# Substitutions in a nanobody designed against an N-acetyltransferase

The target was an N-acetyltransferase from Lactobacillaceae.

Target sequence: MIQLPKNIYFVIDARCGDYQRVAELLNQFGLNDGDENVQRATFNASHGVAFLYDGDRLIGCGRVLSDGISQAAIYNIAIDVGYHGQHLGQALMQHFIERYRACNIILYTHPETIGWYEKIGFHKMNTGLAIFAPSSAAWMQSEGFFE

Starting nanobody, numbered sequentially: DVQLVESGGGLVQAGGSLRVSCAASGRTSSIFLMGWFRQAPGKEREFVAAIILSSGRTYYADSVKGRFTISRDSAKNTVYLQMNSLKPEDTAVYYCAAYFRGGGSLGAALAKLARWGQGTQVTVSS

Folding the sequences together gives this model.
């Protein structure tokens, strides 16, 4: 179990998210180009969300699409680069893994990061299939997300 | 894969300046964010500065803001850290880091998701 630093804590209410900061964090890693309004909409449409705050500053985020019963898909996991090296990404993932432990939990990720997820309990799925949106498919194929 | 080679470390007097650089080679088109972390003896590696290669947007640790400047060579996969007004507490091994563009569920959750250079020693004497 990962213990959070003294001044860092979880918030799990989508109404309490600082979506300007969420957009900034996702942009920091090229994860999503959406603005504050897009991020507010996607997070509020998610079954589960989690934010990490350092005081009043949002420094981590993630969301889960789910029926709350059998299936869960994790998206938009990001930790402010200034806070890397403190196990916060693992803490965020462990929160979702425990919260959705009764579901099949799935994700897809950049090929270079698969090993990290395997170390925290994920198995490489042999039978995954996807249709990716046209706007991202060429980039994703060139990066090796799919053949 | 990506290889990162740091250079420019050395010994400098307090109040002085030093410039370190990091050159990336290999699969460099996939790199989105590059930056610097440092590790002092007996301490954990800590963030110093980062820059998004495509936009030039920068991020700094509070302890170096106003003293350090990160920059990039837009034609090369090289980043620089200009360190001014150096203090003894800046003494550390400085590691270059590179992050691939996120995709799918990924945010960069741990330092292990970055690619690292071998490090370059910066020593600030009083």
């Amino acid at each position: 179990m990962i213990q959070l630093p003294k001044n860092i804590y979880f918030v799990i209410d989508a109404r309490c998210g600082d979506y300007q900061r969420v957009a900034e964090l996702l942009n920091q890693f090229g994860l999503n180009d959406g603005d504050e309004n897009v991020q507010r909409a996607t997070f509020n449409a998610s079954h589960g969300v989690a934010f990490l705050y350092d005081g009043d500053r949002l420094i981590g985020c993630g969301r889960v699409l789910s029926d709350g019963i059998s299936q869960a898909a994790i998206y938009n996991i990001a930790i402010d680069v200034g806070y890397h090296g403190q196990h916060l990404g693992q803490a965020l993932m462990q929160h979702f893994i425990e919260r959705y432990r009764a579901c099949n939990i799935i994700l897809y990720t950049h090929p270079e990061t698969i090993g990290w997820y395997e170390k925290i309990g994920f198995h490489k799925m042999n039978t995954g299939l996807a249709i990716f949106a046209p706007s991202s498919a060429a980039w994703m194929q060139s990066e090796g997300f799919f053949e | 894969d990506v290889q990162l080679v740091e250079s420019g470390g050395g010994l400098v007097q307090a109040g002085g300046s030093l410039r370190v650089s990091c050159a990336a080679s290999g699969r460099t088109s996939s790199i989105f964010l590059m930056g610097w972390f440092r590790q002092a003896p007996g301490k954990e590696r800590e963030f110093v500065a980062a820059i998004i290669l495509s936009s030039g947007r920068t991020y700094y640790a509070d302890s170096v803001k106003g003293r350090f400047t990160i920059s990039r060579d837009s034609a090369k996969n090289t980043v620089y850290l200009q360190m001014n007004s150096l203090k003894p507490e800046d003494t550390a091994v400085y590691y270059c880091a590179a992050y691939f563009r996120g995709g799918g569920s990924l945010g960069a959750a741990l330092a292990k998701l970055a690619r690292w250079g071998q490090g370059t020693q910066v020593t600030v004497s009083s």

Every structure and outcome described here was computed, and none was measured.

## 1. F32Y and L33S

In the binder's CDR1, F32 lay against target Q28, F29 and G30, and L33 against target F29 and V81. The candidate ranked far worse than the starting design, which remained the reference. Y32 formed hydrogen bonds to target N27 and D33, but S33 made little contact and the pose shifted. Serine probably could not replace leucine's hydrophobic bulk.

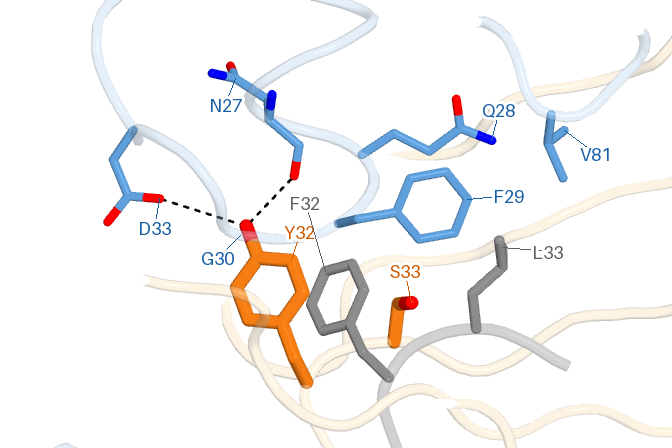
F32Y and L33S near target N27, F29 and V81, with old side chains gray, new ones orange and target residues blue. Each close-up shows one of several predicted models, with close polar atoms joined by dashes; the text follows the consensus of the predictions, so the two can differ.

## 2. F32M and A108T

Methionine replaced the F32 ring, and threonine replaced CDR3 residue A108, which only grazed target I77. Predicted affinity fell sharply. T108 engaged I77, but M32 lost target Q28, and binder R101 lost target G30. Removing the ring may have loosened this patch.

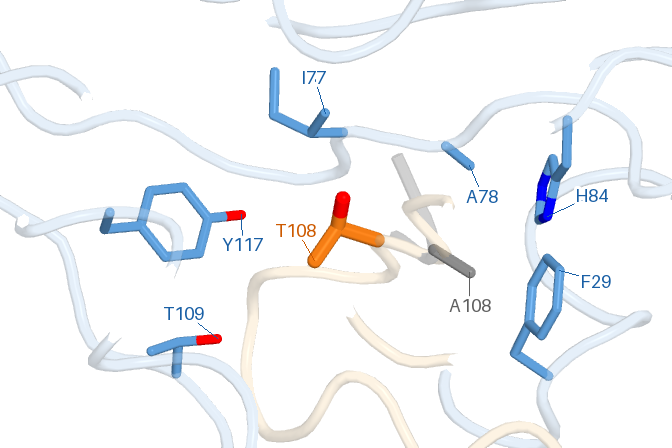
A108T near target F29, I77 and A78.

## 3. F32Y and L106A

F32Y was now paired with a change at CDR3 residue L106, which scarcely reached target L31 and Y108. This candidate came out ahead in the prediction and became the reference. Y32 kept the ring contacts and added a hydrogen bond to the target N27 backbone. A106 nestled against target L107 and Y117, its backbone bonding to target Y108 and T109. The smaller residue may have let the loop settle closer, although neither substitution was isolated. The result also implicated L33S in the first candidate's decline.

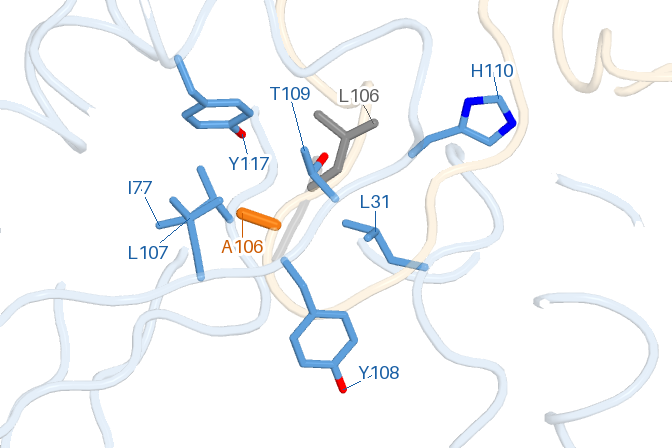
L106A near target L107, Y108, T109 and Y117.

## 4. G103N and L113S

In CDR3, G103 lightly brushed the target around L31 and W139, while L113 rested on target T113 and W116. The ranking was essentially unchanged, and the reference stayed. N103 met W139 and formed a backbone bond with target G30, whereas S113 lost W116. Gain and loss may have cancelled.

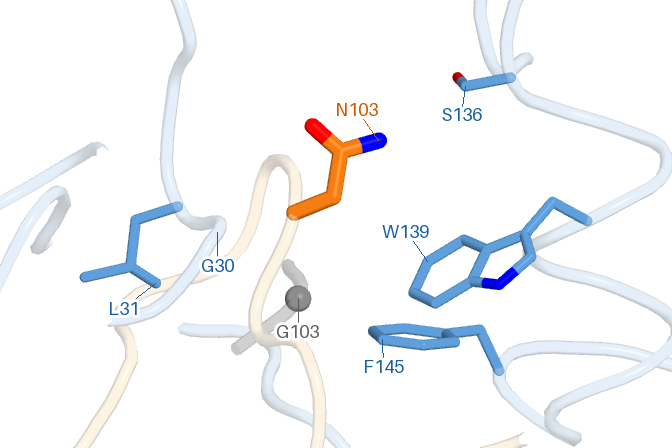
G103N near target G30, L31 and W139.

## 5. A108T and K112D

Binder A108 now made faint contact with target F29 and T113, and K112, also in CDR3, leaned on target W116. Predicted affinity rose, and both substitutions were carried into the new reference. T108 pressed against T113, and D112 retained W116. Binder G103 and G104 gained backbone bonds to target G30 and L31, suggesting a better-seated loop. The charge reversal had no evident partner, and credit could not be divided. Threonine's acceptance here pointed toward F32M as the second candidate's liability.

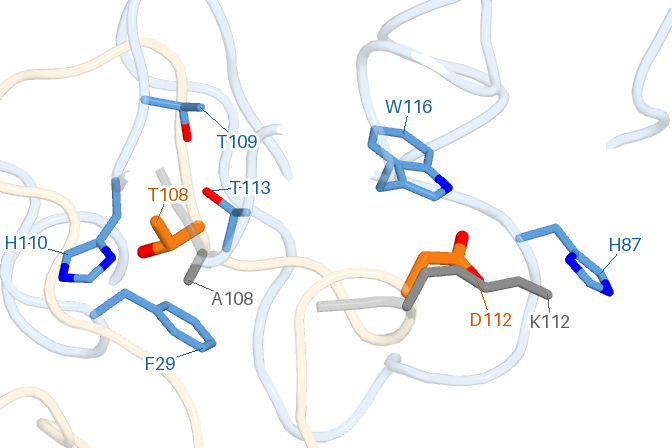
A108T and K112D near target F29, T113 and W116.

## 6. G103Y and G104L

These binder glycines bonded through their backbones to target G30 and L31, respectively. The candidate ranked about level with the reference and was not retained. Y103 traded its bond for contact with target N32, S136 and W139, while L104 kept the L31 bond. This stretch apparently had room for bulk, with no net benefit.

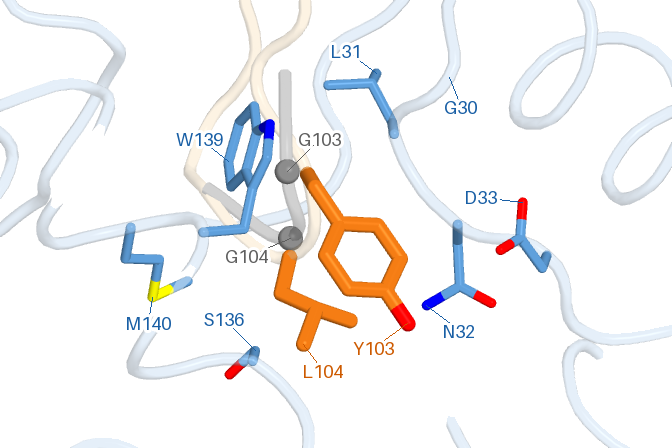
G103Y and G104L near target L31, N32, S136 and W139.

## 7. I52M and F100Y

I52 in CDR2 touched target Q28, and F100 in CDR3 covered target H110 and E112. The pair was inferior by the score. Y100 kept both contacts, M52 drew away from Q28, and binder R27 lost its salt bridge to E112. The added hydroxyl may have disturbed that neighbourhood.

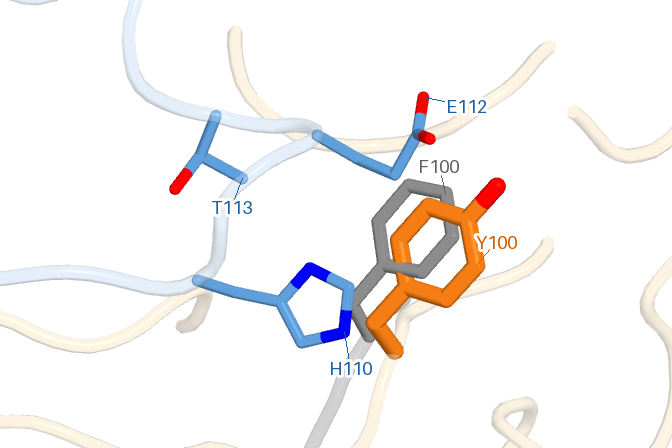
F100Y near target H110, E112 and T113.

## 8. I52Y and A111Y

Tyrosines replaced binder I52, beside target Q28, and CDR3 residue A111, which touched target H84 and bonded to it through the backbone. The result was a much poorer predicted binder. Both contacts survived and Y111 also reached target G85, but binder Y59 lost Q28. Crowding was plausible, although the contacts did not explain so large a drop.

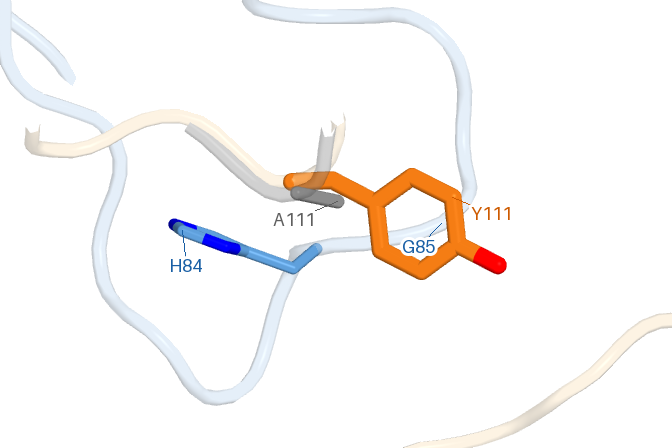
A111Y near target H84 and G85.

## 9. Y59N and Y99Q

Y59 in CDR2 lay against target Q28. Y99 in CDR3 spanned target F29, V81 and H84, hydrogen-bonding to the histidine. The candidate fell far behind in the prediction. The pose moved, N59 bonded to the target G30 backbone, and Q99 retained only F29. Small amides probably could not replace the broad surfaces of these rings.

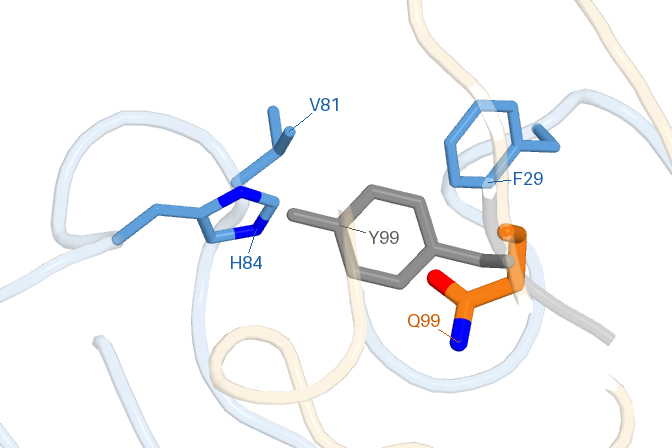
Y99Q near target F29, V81 and H84.

## 10. S105Y and L110R

In CDR3, S105 shared a backbone bond with target N76 and touched target Y108 and T109. L110 sat among target I77, I79, G89 and W116. Predicted affinity fell. Y105 kept only the backbone bond, and R110 lost both isoleucines. Tyrosine seemed too large for the serine's place, and a charged group likely suited the hydrophobic pocket poorly.

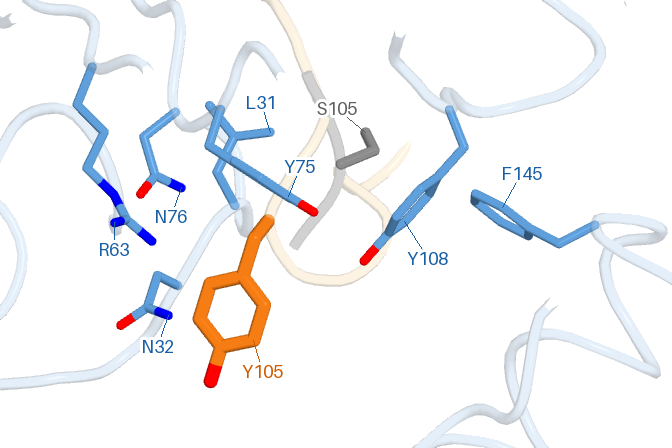
S105Y near target N76 and Y108.

## 11. S105V and A106Y

Binder S105 adjoined target N76, Y108 and T109. Its neighbour A106 touched target I74 and L107 and made backbone bonds with target N76, I77 and Y108. The candidate ranked worse. Both positions lost their backbone bonds, and Y106 met only target Y75. As with the original leucine, bulk at 106 appeared to prevent a close approach.

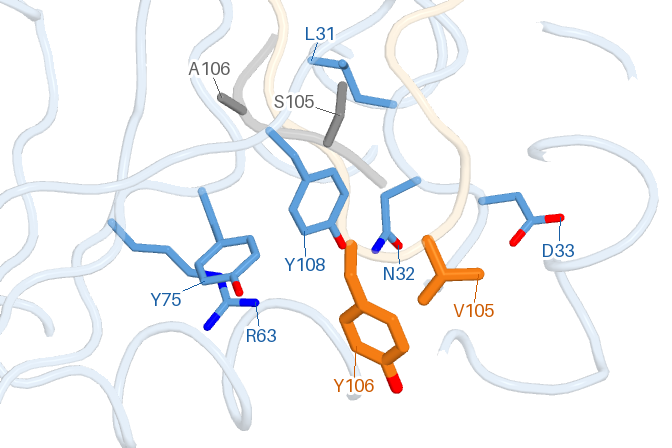
A106Y and S105V near target L31, Y75 and Y108, with the old binder overlaid on the new pose.

## 12. G107P and R115Y

The backbone of binder G107 bonded to target T109 and Y117, and R115 in CDR3 formed a salt bridge with target E112. This pair came out behind in the prediction. P107 lost those bonds and touched target L31 instead, while Y115 offered E112 only a neutral hydrogen bond. Either proline's constrained backbone or the missing charge could have been responsible.

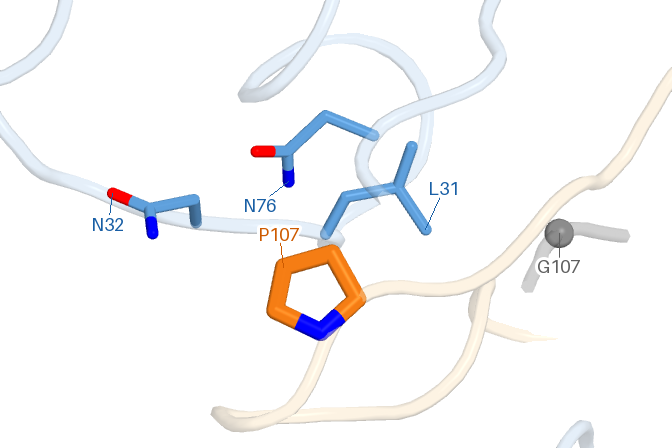
G107P near target L31, N32 and N76, with the old binder superposed on the new pose.

## 13. Y99L and S105D

Binder Y99 bridged target F29, V81 and H84, and S105 lay by target N76, Y108 and T109. Predicted affinity fell steeply. L99 lost V81 and the hydrogen bond to H84, while D105 left its partners to bond with target N32. Leucine, like glutamine, seemed to replace only part of the tyrosine's function, though the aspartate may have contributed.

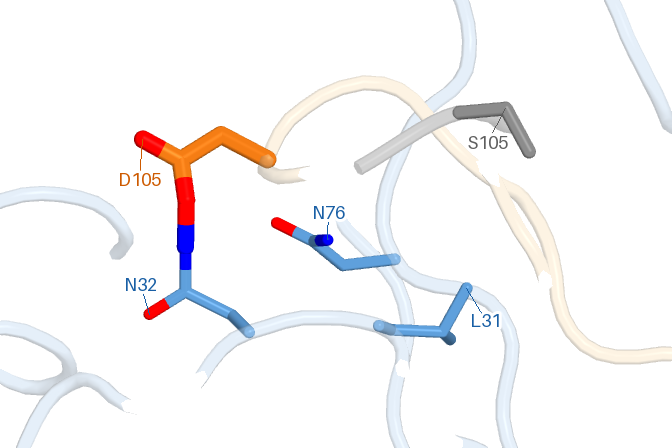
S105D near target L31, N32 and N76, with the old binder overlaid on the new pose.

## 14. L33T and T108V

Binder L33 contacted target F29 and V81, and binder T108 contacted target T113. The candidate was far inferior by the score. T33 exchanged its hydrophobic contacts for a bond to the target Q28 backbone, and V108 moved to F29. The parallel with L33S suggested that small polar residues suited position 33 poorly, although valine's share was unresolved.

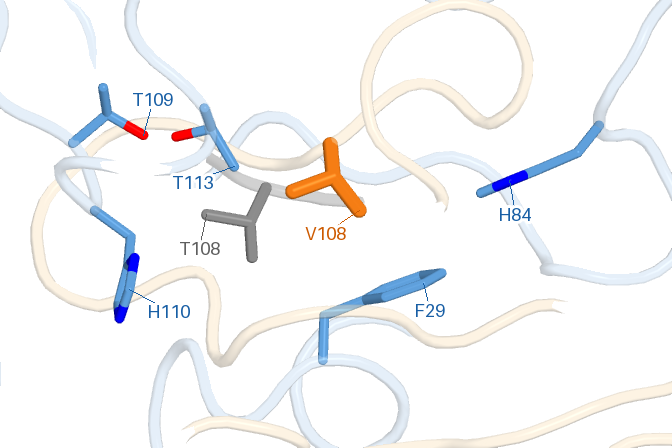
T108V near target F29, T109 and T113.

## 15. I52S and L110F

Binder I52 touched target Q28, and L110 filled the pocket of target I77, I79, G89 and W116. Predicted affinity held steady, so the reference stood. S52 made no stable contact, whereas F110 preserved all the leucine's partners. The pocket evidently accepted another hydrophobic residue. Position 52 appeared dispensable, which suggested that its earlier variants suffered from added size or their accompanying substitutions.

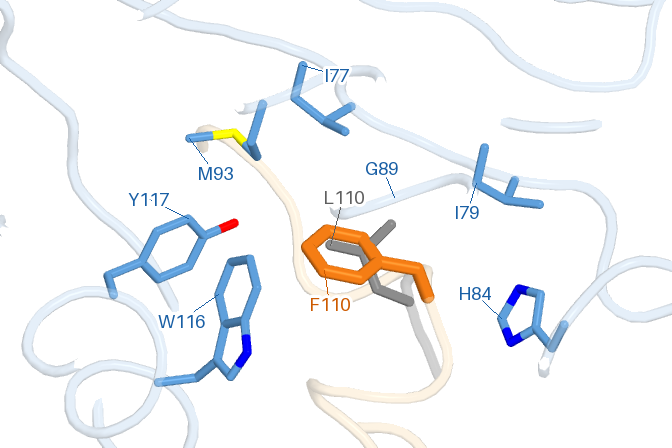
L110F near target I77, I79, G89 and W116.

## 16. Y32N and G107E

Binder Y32 covered target Q28, F29 and G30 and bonded to N27, while G107 bonded to target T109 and Y117. The candidate ranked far worse. N32 in the binder made only a bond to the Q28 backbone. E107, like proline, lost the glycine's bonds and met target L31. Position 32 probably needed a ring, and 107 may have lacked space for a side chain.

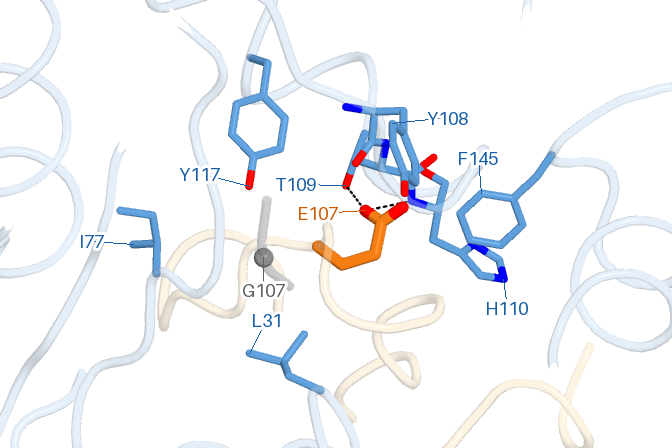
G107E near target L31, T109 and Y117.

## 17. F100P and S105I

Binder F100 rested on target H110 and E112, and S105 on target Y108 and T109. These substitutions gave a poorer predicted binder. P100 lost E112, and I105 lost the serine's packing while gaining a backbone bond with target L31. Every replacement of S105 had accompanied a decline, suggesting a tight site, but none was tested alone.

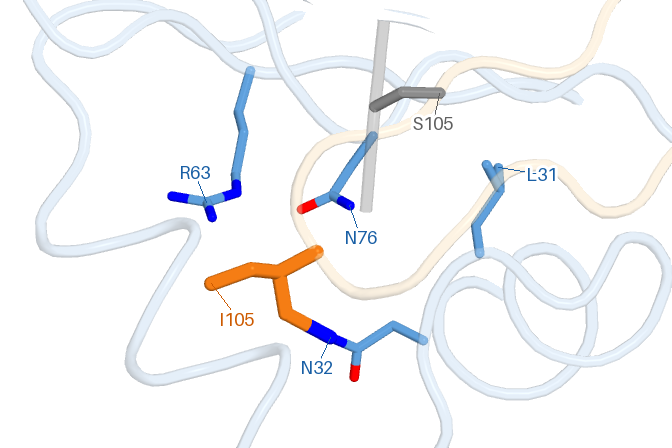
S105I near target L31, N32 and N76, with the old binder superposed on the new pose.

## 18. Y59Q and R101L

Binder Y59 adjoined target Q28, and R101 in CDR3 reached target G30 and W139. The candidate came out far behind in the prediction. Q59 hydrogen-bonded to target Q28 and D80, L101 kept only W139, and binder L33 lost target F29. As with Y59N, new polar bonds apparently did not compensate for the ring, though losing arginine's reach may also have mattered.

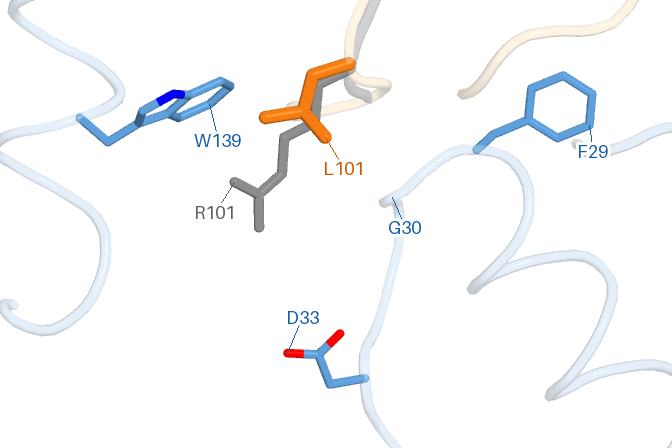
R101L near target F29, G30 and W139.

## What the predictions favored

The best design overall was candidate 5, which carried F32Y, L106A, A108T and K112D. It ranked better than the start and had a confidently predicted interface.

Final sequence: DVQLVESGGGLVQAGGSLRVSCAASGRTSSIYLMGWFRQAPGKEREFVAAIILSSGRTYYADSVKGRFTISRDSAKNTVYLQMNSLKPEDTAVYYCAAYFRGGGSAGTALADLARWGQGTQVTVSS

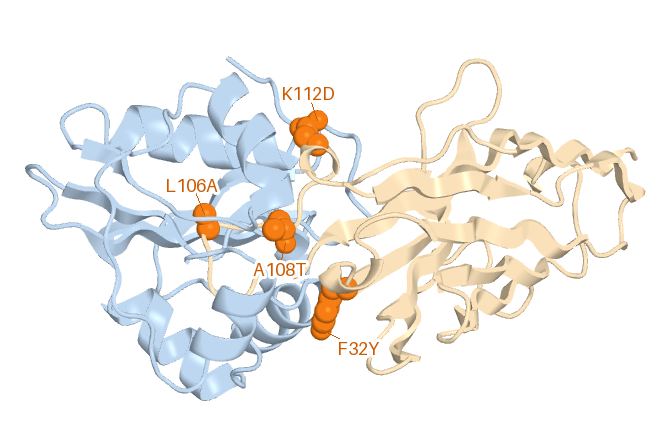
The final complex, with the target pale blue, the binder pale orange and side chains differing from the start as orange spheres.

Because substitutions came in pairs, preferences at single positions remained inferences. Over the target surface formed by Q28, F29, G30, V81 and H84, the predictions favored tyrosines at binder positions 32, 59 and 99 and leucine at 33, alongside framework F37 and F47. In CDR3 they favored compact S105, A106 and G107, whose backbones bonded to the target around N76, Y108 and T109, followed by T108. Binder position 110 suited leucine or phenylalanine against target I77, I79 and W116. Near acidic target E112 and E143, the best design kept binder R27, R115 and F100.

Binder positions 103 and 104 tolerated bulk, and 52 tolerated serine. The predictions argued against enlarging 105 to 107, placing a charge at 110, or trading the aromatic and hydrophobic contacts around target F29 for small polar side chains.